# Fitting a nanobody to a DUF1653 protein

The surface our nanobody covers is made of strands rich in valine, beside a loop carrying acidic side chains. It belongs to a DUF1653 domain-containing protein from Curtobacterium.

Here is the target: MSSDVTPGRYRHFKGGEYEVVLVAKDVETEEPVVVYQALYGERGHWVRSLADFTAHVSRDGYDGPRFTRLD

And here is the starting binder: QWQLVESGGGLVQAGGSLRLSCTASGFTFRIRLMGWYRQTAGNEREWVAFIVYGGGTAYADSVKGRFTISRDNAKNTVYLQMNSLKPEDTAVYYCAAWPRTQSVPLHWGQGTPVTVSS

A model of the two together, with the target as the first chain:
């Protein structure tokens, strides 16, 4: 679960590469979130829930994890 | 609609301290992520610090141990306490906020300039 995502480099299933910069567990009731930065284009920062970051994707001939650790 | 207003920038001598603040308005739900970026002339904006609603933080290596981010959720306000300032910290500092909706990029304020003299 949350122990499987740590800061580092990841590839999105559509090919873009990202740097995870923060994995934050809420000390109260909030769902954990992942903050990550695109390593292409404008290099913007994005946020999504840990559950969504680690979700399985079945779409357009792809069947696997949304993000894959590179390093 | 959404507005981010930074304040607290100015001129300070090396070794000094400065506290930036940023208030977000126009949001109808809690802001999951707030943070600070900075930009020097001719360079890309670089992230400085992030804080999530529940208190989790992250810092760029160049500021760890010198800068502290905090937030007041009731006021939708984020703060950046900058201690032991160096001339290299001279930049325009931008507040950033992420709306509640997933997979959207961060939104920016207009910036507050900080100058650290040697």

Numbering runs sequentially along each chain, without an antibody scheme. At the start, binder Leu33 and Trp98 lie against target valines, while the binder's Tyr37, Trp47 and Phe50 gather around target His45.

Every structure and outcome here is computed, and none comes from an assay. At each step we compare a variant with the parent, the best design so far.

## Step 1: R30H and Y53N

Binder Arg30, in CDR1, grazes target Glu30; Tyr53, in CDR2, has no lasting contact. Computationally, the binder carrying both edits binds far more favorably than the parent. His30 hydrogen-bonds to target Asp26 and Glu28, and Asn53 to Glu28 and the Val27 backbone. Engaging the acidic loop probably explains the gain, and both edits carry forward.

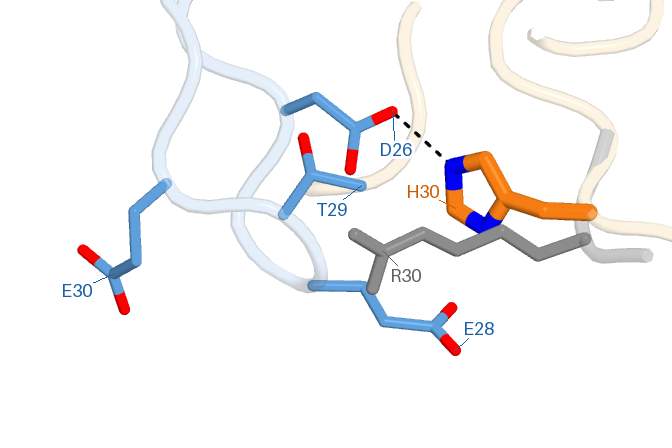
R30H, with the old side chain gray, the new one orange, and target Asp26, Glu28, Thr29 and Glu30 blue. Throughout, dashed lines are the polar contacts of just the one model drawn; the text goes by what most predictions agree on, which may be fewer bonds.

## Step 2: N53Y, A58L and W98L

Binder Asn53 holds that loop, Ala58 in CDR2 meets target Leu22, and Trp98 in CDR3 covers target His45 and Val47. The combination is predicted to be highly unfavorable for binding. No reliable complex emerges, so we cannot divide the blame.

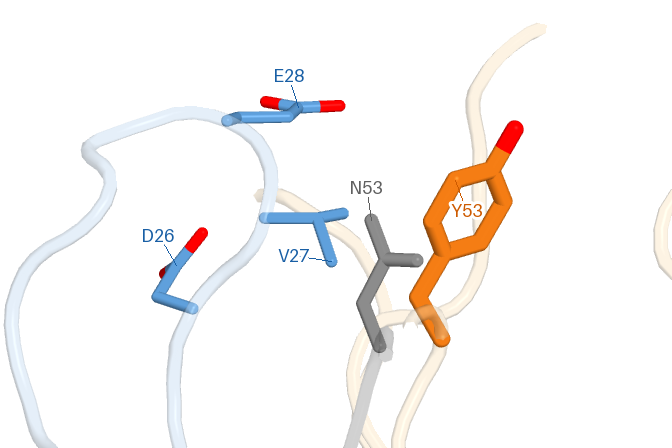
N53Y, with target Asp26, Val27 and Glu28.

## Step 3: G56Q and A58P

In CDR2, Gly56 skims target Leu22 and Ala24, and Ala58 rests on Leu22. With these edits, the modelled binder grips the target far worse. Its placement is uncertain; losing glycine or adding proline might strain the backbone.

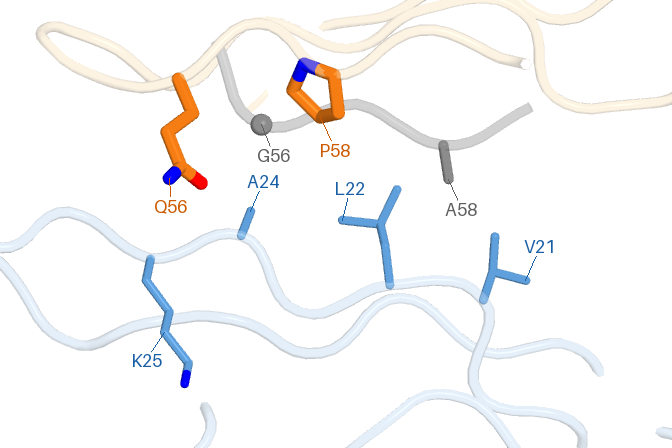
G56Q and A58P, with target Val21, Leu22, Ala24 and Lys25.

## Step 4: N53Y

Binder Asn53 lies against target Asp26 and bonds to Val27 and Glu28. Upon this edit alone, the complex is expected to form much less readily. Tyr53 finds no steady partner, and binder His30 loses its bond to target Asp26. A bulky ring seems a poor match for this loop.

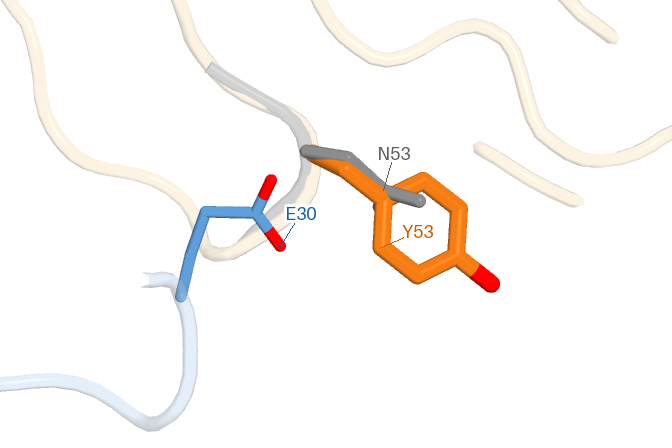
N53Y near target Glu30, with the old binder laid onto the new pose.

## Step 5: R32L, F50Y and N53D

Arg32, in CDR1, forms a salt bridge with target Glu31 and touches Val47. Phe50, in CDR2, meets target Val21, Val35 and His45, while binder Asn53 holds the loop. We flag this trio as probably far looser than the parent in the prediction. There is no trustworthy pose, though the acidic loop may repel Asp53.

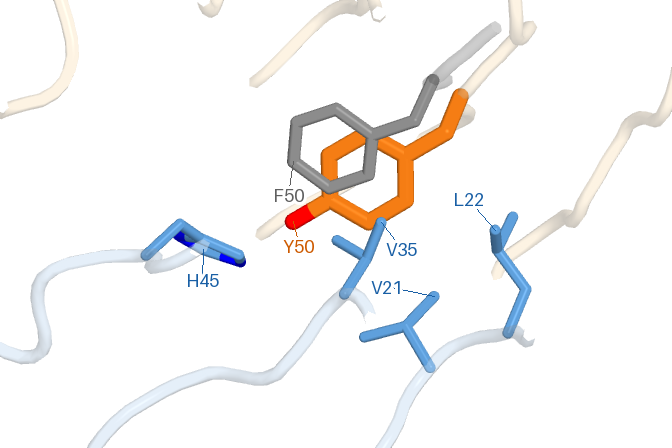
F50Y, with target Val21, Leu22, Val35 and His45.

## Step 6: R32L, N53R and P105A

Again binder Arg32 pairs with target Glu31 and binder Asn53 holds the loop; Pro105, in CDR3, brushes target His45. Computationally, this variant binds more favorably than the parent.

Leu32 settles against target Asp26, Val33 and Val47, Arg53 forms salt bridges with target Asp26 and Glu28, and Ala105 makes no stable contact. Binder Thr101 now reaches target Arg48, and binder Gln102 bonds to the target backbone at Val47, though the binder's His30 and Val52 lose some contacts. Charge pairing and nonpolar packing plausibly help, but no edit is isolated. All three carry forward.

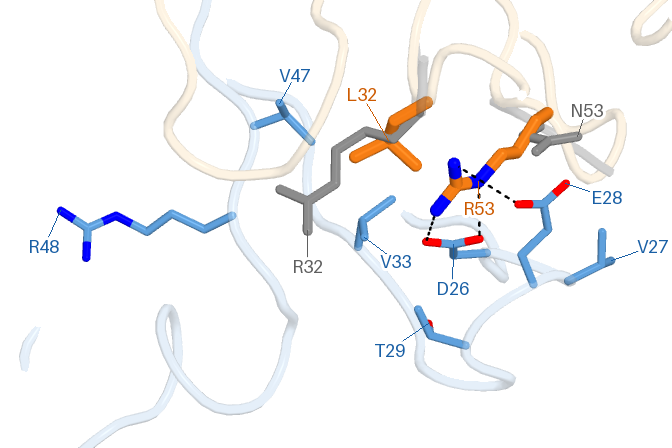
N53R and R32L, with target residues including Asp26, Glu28, Val33 and Val47.

## Step 7: H30R

Binder His30 touches and hydrogen-bonds to target Glu28. The edit is predicted to be neutral for binding. Arg30 makes a salt bridge to the same glutamate, apparently an even trade, and the parent keeps histidine.

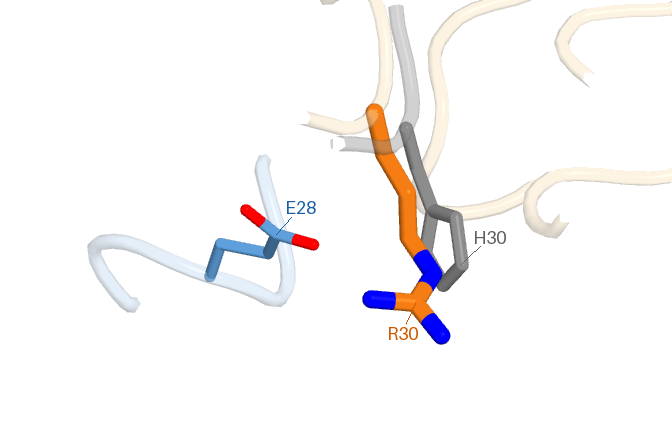
H30R, with target Glu28.

## Step 8: L33F

Leu33, in CDR1, sits on target Val35. With phenylalanine here, the binder is expected to grip far worse. It finds no convincing placement, perhaps because the ring needs too much room.

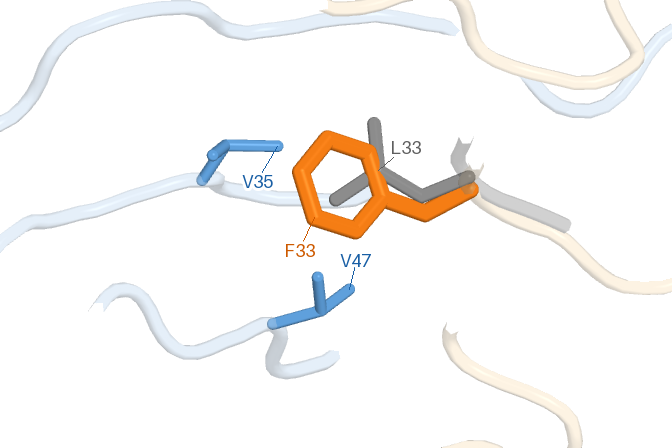
L33F, with target Val35 and Val47.

## Step 9: H30R, G56D and W98L

Binder His30 bonds to target Glu28, binder Gly56 skims target Leu22 and Ala24, and binder Trp98 covers target His45 and Val47. Upon these edits, the modelled complex forms much less readily. Its geometry is unresolved. Since H30R alone is neutral, suspicion falls on the other two.

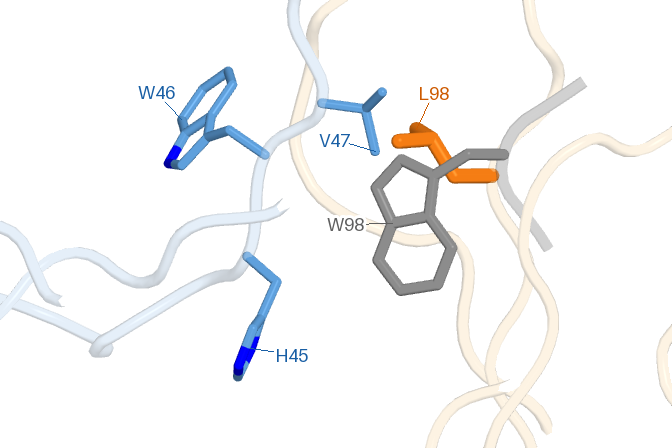
W98L, with target His45, Trp46 and Val47.

## Step 10: L33I

Binder Leu33, against target Val35, becomes its isomer. The prediction flags this as probably much looser than the parent. No dependable pose results. Size is unchanged, so where the side chain branches may matter.

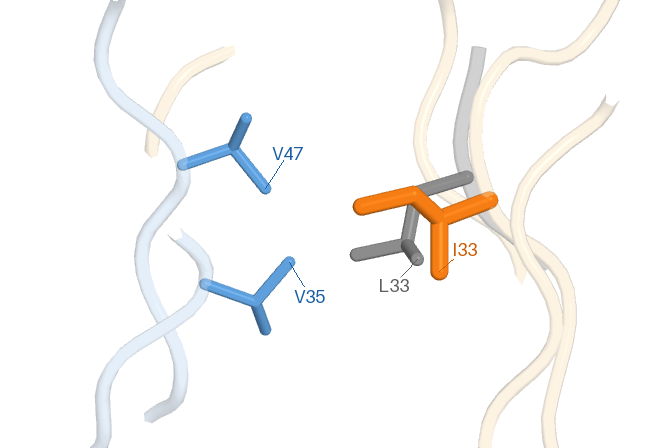
L33I, with target Val35 and Val47.

## Step 11: Q102N

Gln102, in CDR3, bonds backbone to backbone with target Val47 and leans on Arg48. Computationally, the variant binds comparably to the parent. Asn102 loses the Arg48 contact but keeps the backbone bond, which may be the more important one. Glutamine stays.

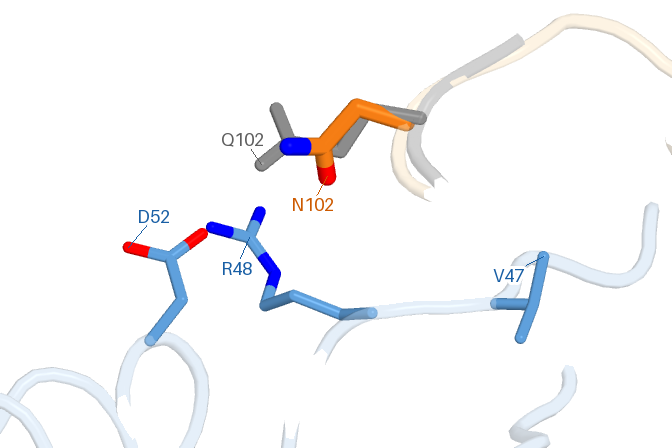
Q102N, with target Val47, Arg48 and Asp52.

## Step 12: L33D

Binder Leu33, the neighbor of target Val35, becomes aspartate. This is computed to be very unfavorable for binding. We have no credible pose, but burying a charge against valines would likely be costly.

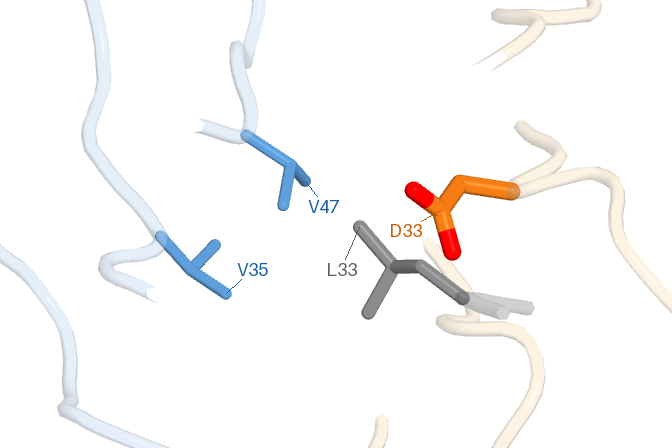
L33D, with target Val35 and Val47.

## Step 13: T57I

Thr57, in CDR2, only grazes target Leu22. With isoleucine, the binder is predicted to grip better. Ile57 touches Leu22 just as lightly, so the contacts do not explain the gain. The edit carries forward.

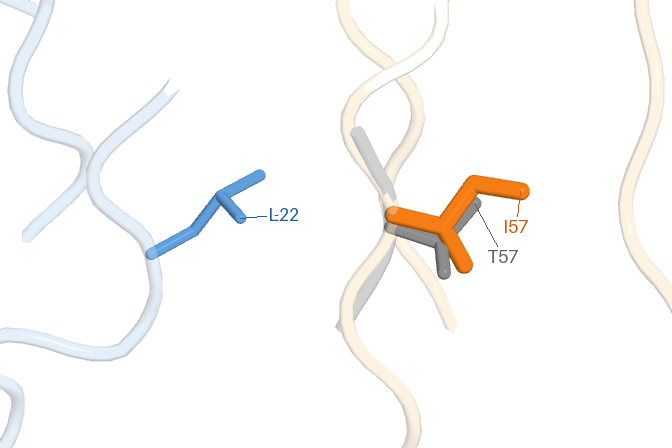
T57I, with target Leu22.

## Step 14: V52A, I57T and Q102P

In CDR2, Val52 meets target Ala24 and Val33, and Ile57 grazes target Leu22; binder Gln102 engages target Val47 and Arg48. Upon these edits, the complex is expected to form far less readily. No clear pose appears. Proline lacks a backbone amide hydrogen, alanine fills less space, and threonine undoes a gain, so any could contribute.

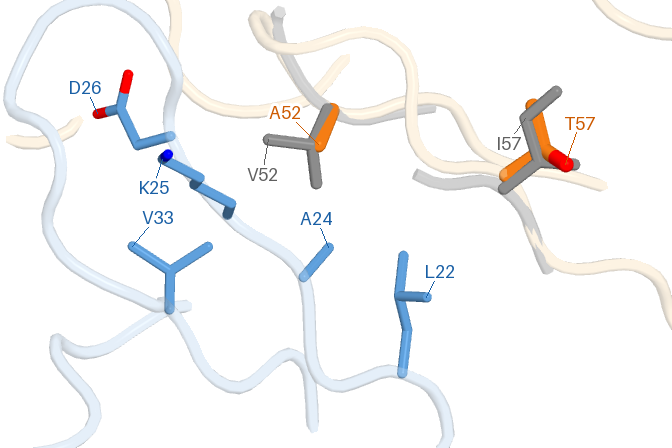
V52A and I57T laid onto the earlier design's pose, with target residues including Leu22, Ala24 and Val33.

## Step 15: L32I

Binder Leu32 contacts target Asp26, Val33 and Val47. We flag this edit as probably looser than the parent in the model. Ile32 misses Val33, and binder Leu33 loses target Val47, although binder Thr101 gains it. Leucine's shape seems to fit this patch better.

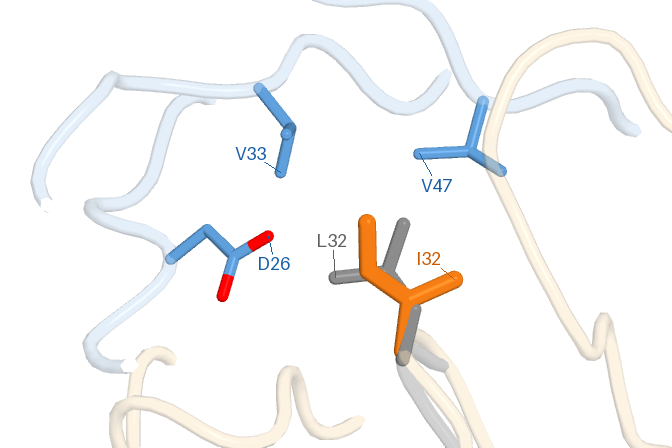
L32I, with target Asp26, Val33 and Val47.

## Step 16: R53Y

Binder Arg53 pairs with target Asp26 and Glu28. Computationally, the tyrosine variant binds far less favorably than the parent. Tyr53 rests on target Val27 and Glu28 without salt bridges, and binder Gln102 loses its backbone bond. Binder Arg100 picks up a salt bridge to target Asp26, apparently too little to compensate.

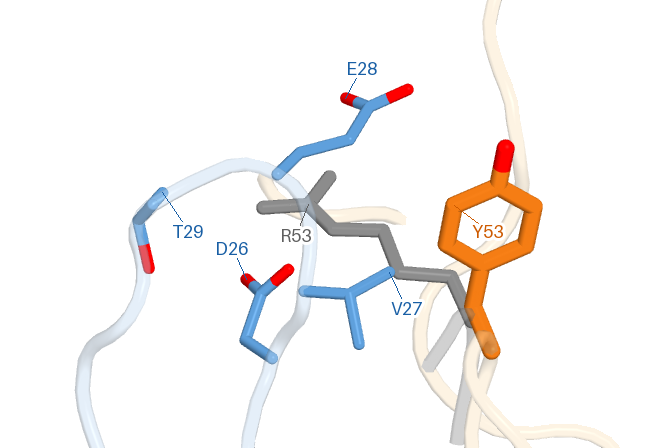
R53Y, with target Asp26, Val27, Glu28 and Thr29.

## Step 17: W98Y

Binder Trp98 covers target His45 and Val47 and hydrogen-bonds to the His45 backbone. The edit is predicted to be strongly unfavorable for binding. The binder cannot be placed reliably; tyrosine probably cannot reproduce both the indole's breadth and its bonding geometry.

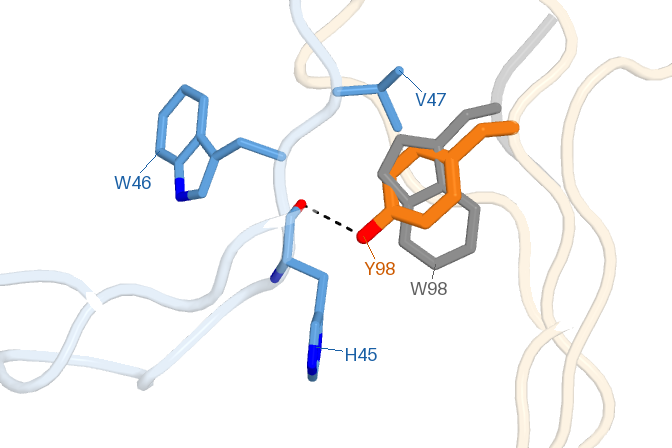
W98Y, with target His45, Trp46 and Val47.

## R30H, R32L, Y53R, T57I and P105A together

The best design is the variant from step 13. It carries these five edits, has a confidently modelled interface, and is predicted to bind far better than the start.

Its sequence is: QWQLVESGGGLVQAGGSLRLSCTASGFTFHILLMGWYRQTAGNEREWVAFIVRGGGIAYADSVKGRFTISRDNAKNTVYLQMNSLKPEDTAVYYCAAWPRTQSVALHWGQGTPVTVSS

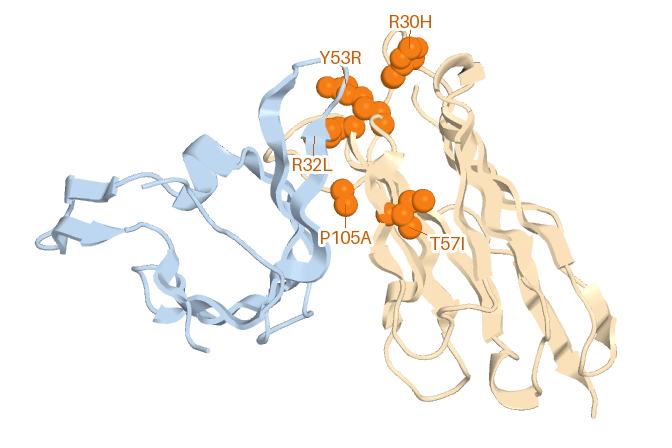
The final complex, with the target pale blue, the binder pale orange, and side chains that differ from the start as orange spheres.

So what does this target want? At its acidic loop, the predictions favor polar partners: arginine at binder position 53, with asparagine serving in an earlier parent, and histidine or arginine at 30. Over its valines, they favor leucine at binder positions 32 and 33.

Around target His45, they favor binder Trp98, alongside Tyr37, Trp47 and Phe50, three residues never varied on their own. Glutamine or asparagine at binder position 102 preserves the backbone bond to target Val47, and isoleucine is preferred to threonine at 57 for reasons unclear.

In the binder, the predictions argue against tyrosine at 53 or 98, isoleucine at 32, and phenylalanine, isoleucine or aspartate at 33. Edits at 50, 52, 56 and 58 appear only in losing combinations, so their individual costs remain unknown.